# An antibody against the helical face of an anti-sigma factor antagonist

The binder covers a mostly helical surface of a bacterial anti-sigma factor antagonist, where leucine and valine side chains lie among arginines and histidines.

Target sequence: MFSMQLEPHGVVRLTGRLDASEADRAIDGLDAITGPVTLDCSNLEYISSAGLSVMLVTHRRLRAAGHALRLTNLQPRVRNVFTYAGLHRVLQIE

Starting antibody Fv: VH: EVKLHQSGAELVNPGASVKISCKAPGYDFAVQPVEWVKQRPGHGLEWIGEILPLIDYKNYNEKFKDKATFTADTSSNTAYMQLSSLTSDDSAVYYCAKDSFLYWGQGTTVTVSS VL: DIELTQSPSSMYASLGERVTITCKASQDVGGFLNWFQQKPGKSPKTLIYHADDLKDGVPSRFSGSGSGQDYSLIISSLEFEDMGIYYCLQNKSTPLTFGGGTKLELK

Predicted structure:
Amino acid sequence: MFSMQLEPHGVVRLTGRLDASEADRAIDGLDAITGPVTLDCSNLEYISSAGLSVMLVTHRRLRAAGHALRLTNLQPRVRNVFTYAGLHRVLQIE
Amino acid sequence: EVKLHQSGAELVNPGASVKISCKAPGYDFAVQPVEWVKQRPGHGLEWIGEILPLIDYKNYNEKFKDKATFTADTSSNTAYMQLSSLTSDDSAVYYCAKDSFLYWGQGTTVTVSS
Amino acid sequence: DIELTQSPSSMYASLGERVTITCKASQDVGGFLNWFQQKPGKSPKTLIYHADDLKDGVPSRFSGSGSGQDYSLIISSLEFEDMGIYYCLQNKSTPLTFGGGTKLELK
């Protein structure tokens, strides 16, 4: 189960489990946002390699347009998925 | 158990090029950087750079930007490093690593002859 | 570039001894510091990641500590198989950098 909620000031709240079954929908939802994006990951409970792909392709798209992708409030277990993969040096994680 | 497998030892002439392969068993290949490291006899470890295959992100240590070229083939889960214009200073063991260096390849020895 | 300084560069220790190896970073690395062991003719083997997390399968006599710029690898009771060279690595920011190594020899 996975959902995305657009909030004020370019914030998108992620909730639930971002896996391969949700990845295409997540990309499509993020593609609708052409400016800087801040992901509030406080309710993101799980991310798979397909979920990492969502973050990376969105990062590349936004960077090409001169905009940042920021990930905030990652829970420790999910944060470890990013840091073990070495993505803390690629993505802006706060 | 994840293991990285590198191509075999190379004995090459000065001025030549060599291409080292690093095959990773393939669940997360495209979304994790592959790291490349040099170790000369009696020297420490030097980071050459990294490639993140999914987005073709490459980051080279400035010291190696004119020496090394990274590529990757996601269909075979294999990363490559080409070393060009080889000199005796390039004689070393070269490692690939993955998952923030949790997993290392077995190493590839390159020897540049006279 | 973040420089890592390991101390000592070499040491002798006896079986059963507590061994401490230090790594000082030139800048705050925020706990993004790994420890590796390398035996002659072998690839590096990761012991500790994120300053104090023990990699699965590594004996519990190994531990890591530290924060900011100052980090330590501790072997609580030295065993014969622990001989080799120990390196630290920062993976906070590129270029990634290694310490100069600490050679641990049996007394």

Residues are numbered sequentially along each chain, not by an antibody convention. The covered surface draws on two stretches of the target, S49 to R63 and T83 to V90. All structures and outcomes here come from computer prediction, not from experiment. Each variant is compared with the parent, the best design so far, and its swaps carry forward only if it becomes the new parent.

## Around target H88 and R89

Problem: What follows from heavy-chain E35→Q/I55→Q with light-chain L96→R?

Solution: The variant is expected to be a much weaker binder. In the parent, E35 forms a salt bridge with target R89, L96 rests against that arginine, and I55 lies on target L56 and R60. The variant cannot be placed reliably, so its contacts are unknown, though a new positive charge near R89 is a plausible liability.

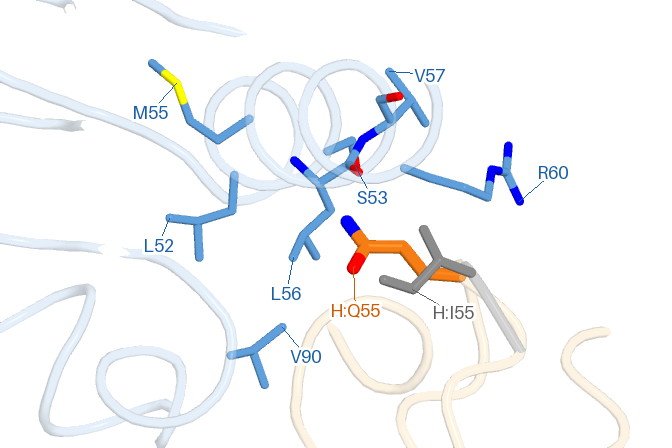
Heavy-chain I55→Q is overlaid on the parent's pose near target L56 and R60, with the old side chain gray, the new one orange and target residues blue. Here and below, any dashes link polar atoms that lie close in one sampled model; the discussion ignores those that don't recur across predictions.

Problem: How does light-chain K92→L, in CDR-L3, fare?

Solution: It is predicted to destabilize the complex greatly. K92 only grazes target H88 and R89, whereas L92 meets target R63 in a different binding pose. The lysine's faint contacts do not explain that rearrangement.

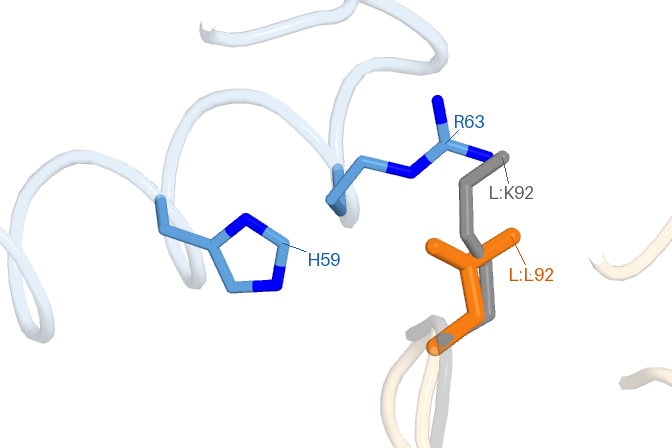
Light-chain K92→L appears near target H59 and R63, with the parent overlaid on the new pose.

Problem: What is the effect of heavy-chain E50→Y/I55→E with light-chain F32→Y?

Solution: These swaps are predicted to diminish binding sharply. Y50 gives up a salt bridge with target R89 to lie against target V90, which heavy-chain Y57 no longer contacts. E55 and Y32 keep their predecessors' partners. The lost bridge is a likely cause, but no variant isolates it.

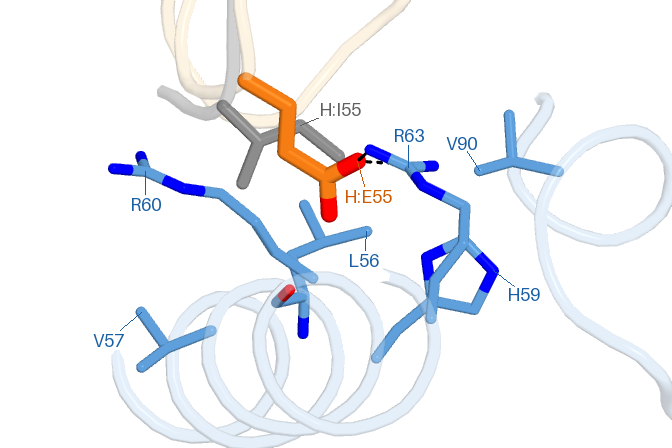
Heavy-chain I55→E is shown with target L56, R60 and R63.

Problem: What happens with heavy-chain D28→N and light-chain N91→R/K92→P?

Solution: The combination is predicted to be strongly deleterious. Position 28 stays marginal, beside target S49. R91 hydrogen-bonds to the backbone of target Y84 and, through its own backbone, to R89, while P92 takes over the bond to H88. Despite other gains, the heavy chain loses packing on target L52, S53 and A85, which may outweigh the new bonds.

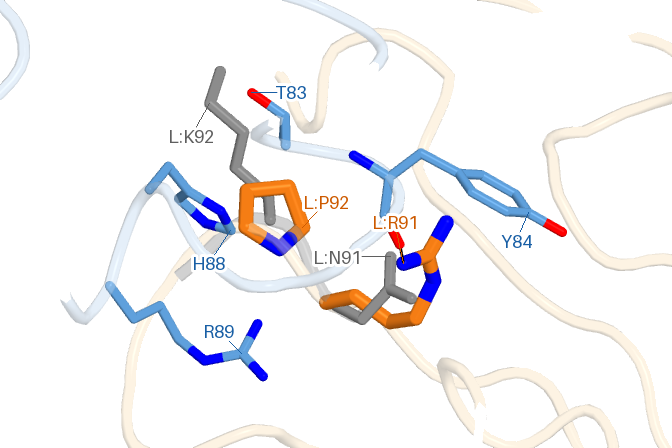
Light-chain N91→R/K92→P is shown near target Y84, H88 and R89, with the parent overlaid on the new pose.

## The CDR-H2 and CDR-L3 loops

Problem: How does heavy-chain Y57→E, in CDR-H2, affect the complex?

Solution: It is predicted to stabilize the complex, and this variant becomes the parent. The tyrosine's packing against target V90 gives way to a salt bridge with target R63. An acid probably suits this position because it can pair with the nearby positive charge.

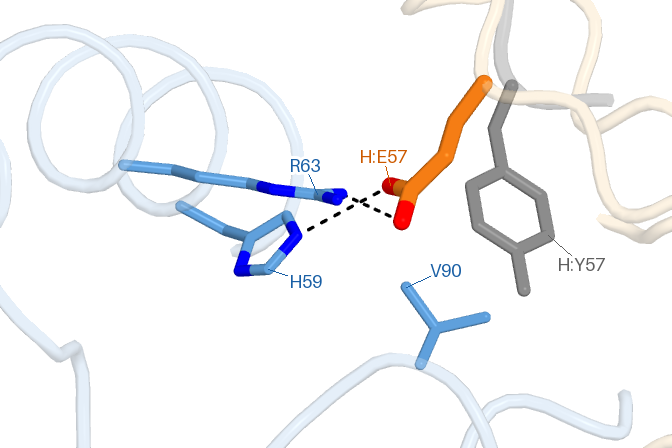
Heavy-chain Y57→E is shown with target H59, R63 and V90.

Problem: What does light-chain S93→E, in CDR-L3, do?

Solution: The swap is predicted to be neutral. Serine and glutamate both merely brush target R89, and no salt bridge forms. Being near an arginine is apparently not enough.

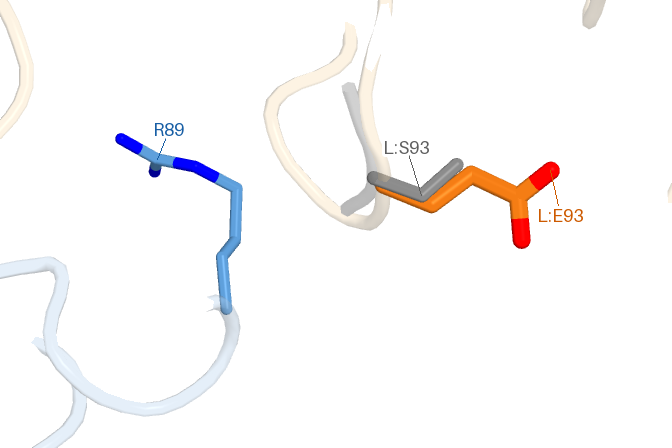
Light-chain S93→E appears beside target R89.

Problem: How does heavy-chain L54→N with light-chain K92→D/L96→W compare with the parent?

Solution: It is expected to be a far weaker binder. The parent's L54 sits against target S53 and L56, its L96 touches R89, and its K92 is peripheral. No dependable pose emerges for the variant, so lost hydrophobic contact at 54 and crowding by tryptophan at 96 are only possibilities.

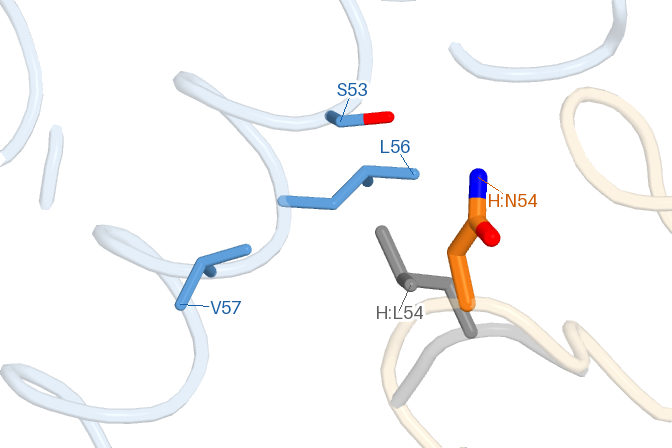
Heavy-chain L54→N is overlaid on the parent's pose beside target S53, L56 and V57.

Problem: What comes of light-chain N91→Y alone?

Solution: It is predicted to leave binding about the same. Y91 keeps the backbone hydrogen bond to target H88, packs against that residue and adds a backbone bond to R89. Heavy-chain Q32 loses target A85 and heavy-chain S100 loses its bond to T83, so gains and losses may cancel.

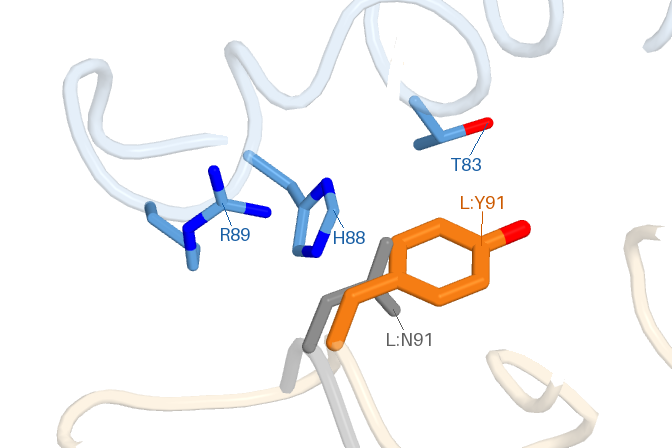
Light-chain N91→Y is shown with target T83, H88 and R89.

## Across both target stretches

Problem: What results from heavy-chain E35→M with light-chain Y49→M/S93→T?

Solution: The set is predicted to be neutral. M35 loses the salt bridge to target R89, framework residue M49 still lies on target Y84, and T93 has no stable partner. Light-chain H50 gains contact with target T83 and Y84. The E35 bridge thus seems dispensable here, or else compensated.

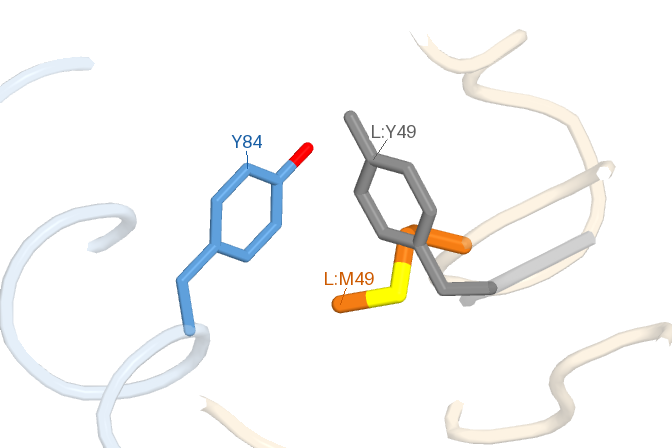
Light-chain Y49→M appears next to target Y84.

Problem: How does heavy-chain P33→K/I55→L with light-chain S93→K fare?

Solution: It is predicted to diminish binding. Unlike proline, K33 can donate a backbone hydrogen bond, and it bonds with the backbone of target A85 while touching G86. However, its charge lies close to target R89, and heavy-chain S100 loses its bond to G86. L55 and K93 keep the old contacts, making repulsion at 33 a reasonable suspect.

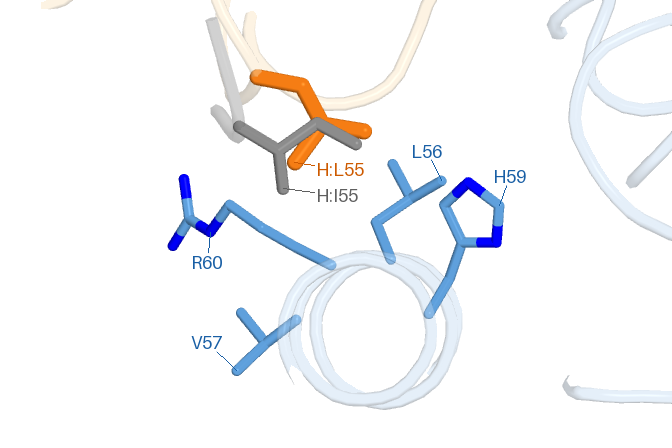
Heavy-chain I55→L is shown with target L56 and R60.

Problem: What is the effect of heavy-chain L54→D with light-chain F32→L/L96→E?

Solution: These swaps are predicted to destabilize the complex severely. D54 hydrogen-bonds to target S53 but gives up packing on L56, and L32 keeps target H88 but loses T83. E96 adds a salt bridge to target R89. The new polar contacts apparently fail to repay the lost packing, and E96 may also crowd the acids already around R89.

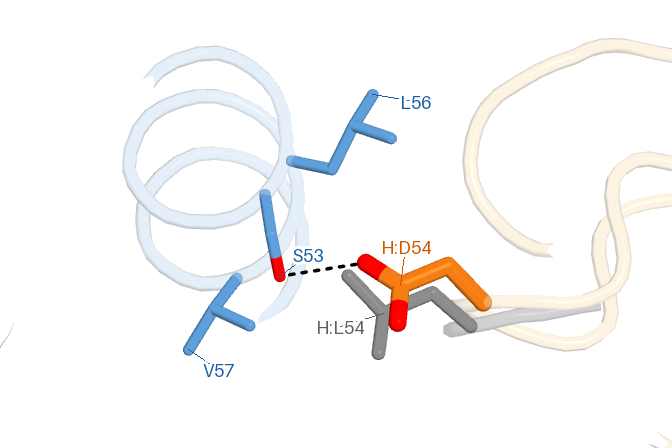
Heavy-chain L54→D is shown with target S53, L56 and V57.

Problem: What follows from heavy-chain Y27→F/V31→I with light-chain F32→S?

Solution: The variant is expected to be a weaker binder. F27 loses a faint contact with target S49, while I31 adds S49 to the valine's partners, L52, S53 and L56. The small S32 scarcely reaches target H88, where phenylalanine covers both T83 and H88. Removing that ring may be the main cost, though heavy-chain contacts with target A85 and T83 also disappear.

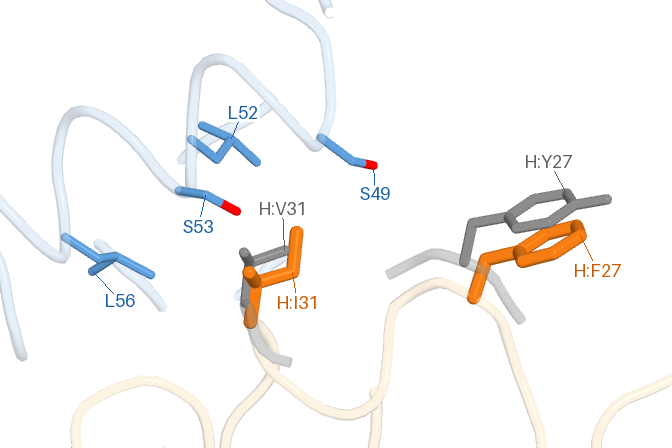
Heavy-chain Y27→F/V31→I appears with target S49, L52, S53 and L56.

## Along target Y84 to R89

Problem: What happens with heavy-chain P33→I/I55→L and light-chain N91→Y?

Solution: The trio is predicted to boost binding, giving a new parent. Where proline makes only glancing contacts, I33 forms a backbone hydrogen bond with target A85 and rests on G86, as K33 does, but without the charge. L55 stays on target L56 and R60, Y91 engages H88 and R89, and heavy-chain S100 loses its bond to G86. Since N91→Y alone is predicted to be neutral, I33 is a plausible contributor, but the gain belongs to the combination.

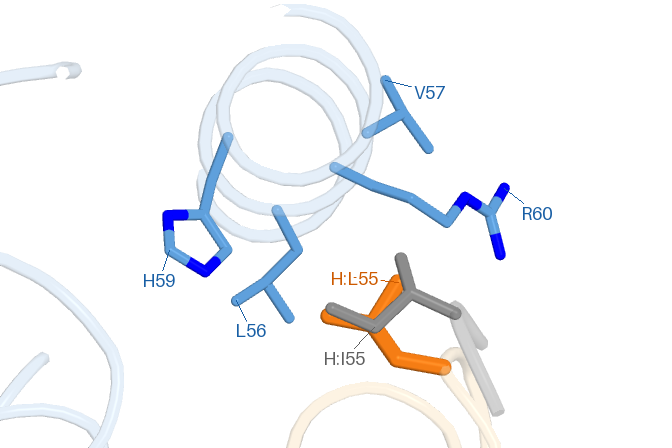
Heavy-chain I55→L is shown among target L56, V57, H59 and R60.

Problem: How does light-chain K92→L behave in this parent?

Solution: Here it is predicted to be neutral. Leucine, like lysine, only skims target H88 and R89. The same swap's large penalty in the starting design therefore seems tied to that background and its change of pose.

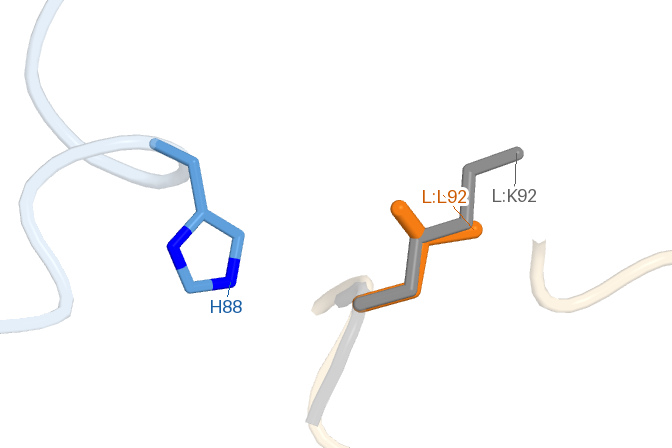
Light-chain K92→L appears beside target H88.

Problem: What results from heavy-chain Q32→E/D99→K with light-chain S93→K?

Solution: The swaps are predicted to be beneficial, and the variant becomes the parent. E32 still lies against target A85, while K99 and K93 remain at the fringes of target Y84 and R89, respectively. These unchanged contacts do not explain the gain.

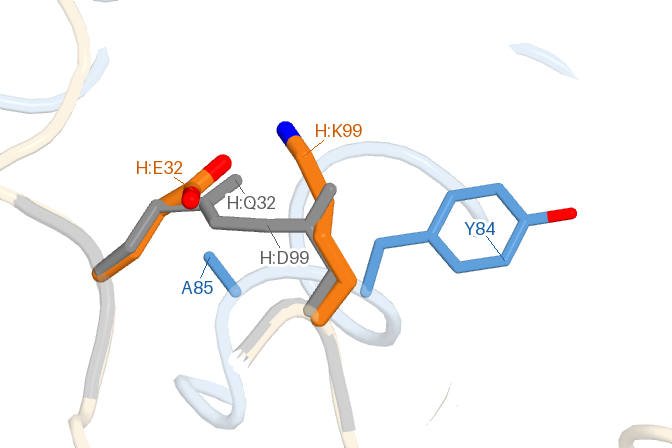
Heavy-chain Q32→E/D99→K is shown with target Y84 and A85.

Problem: What does heavy-chain K99→T, in CDR-H3, do?

Solution: Binding is predicted to stay about level, so the parent is retained. Threonine packs against target Y84, which lysine hardly reaches. This suggests that a positive charge at 99 is not essential.

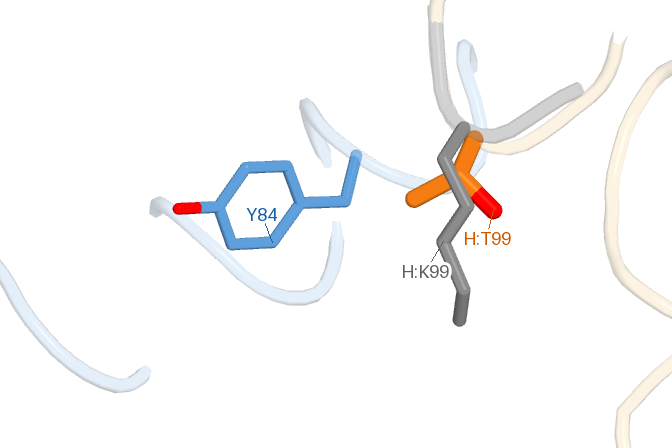
Heavy-chain K99→T appears next to target Y84.

## The whole interface

The best design carries heavy-chain Q32→E/P33→I/I55→L/Y57→E/D99→K and light-chain N91→Y/S93→K. It is expected to be a much stronger binder than the starting antibody, and its interface is modelled with confidence.

Final sequence: VH: EVKLHQSGAELVNPGASVKISCKAPGYDFAVEIVEWVKQRPGHGLEWIGEILPLLDEKNYNEKFKDKATFTADTSSNTAYMQLSSLTSDDSAVYYCAKKSFLYWGQGTTVTVSS VL: DIELTQSPSSMYASLGERVTITCKASQDVGGFLNWFQQKPGKSPKTLIYHADDLKDGVPSRFSGSGSGQDYSLIISSLEFEDMGIYYCLQYKKTPLTFGGGTKLELK

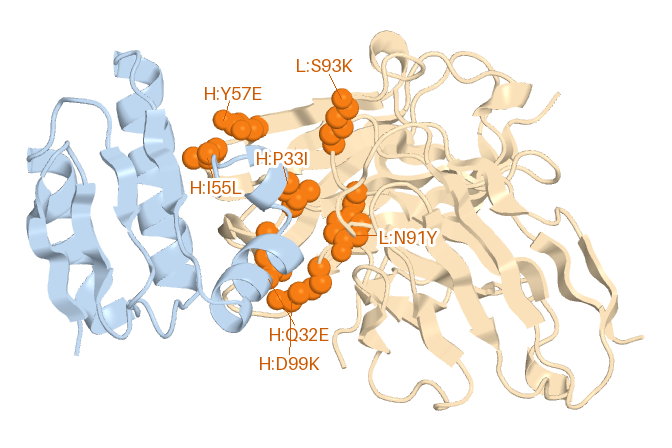
The final complex shows the target in pale blue and the binder in pale orange, with side chains that differ from the start as orange spheres.

The predictions favor hydrophobic cover for target L56 and its neighbors, supplied by heavy-chain V31, L52, L54 and L55. They also favor acids that actually reach arginines: heavy-chain E57 pairs with target R63, the one gain traced to a single swap, while E50 and the apparently replaceable E35 pair with R89.

Along target T83 to R89, the favored design makes backbone hydrogen bonds through heavy-chain S100, an uncharged heavy-chain I33 and light-chain Y91. It also keeps aromatic F32 and aliphatic L96 in the light chain.

The predictions disfavor polar replacements at heavy-chain 54 and 55, positive charge close to target R89 at heavy-chain 33 or light-chain 96, and replacing light-chain F32 or L96. Each of these cautions is inferred from variants with several swaps, in which new polar bonds often fail to make up for lost packing.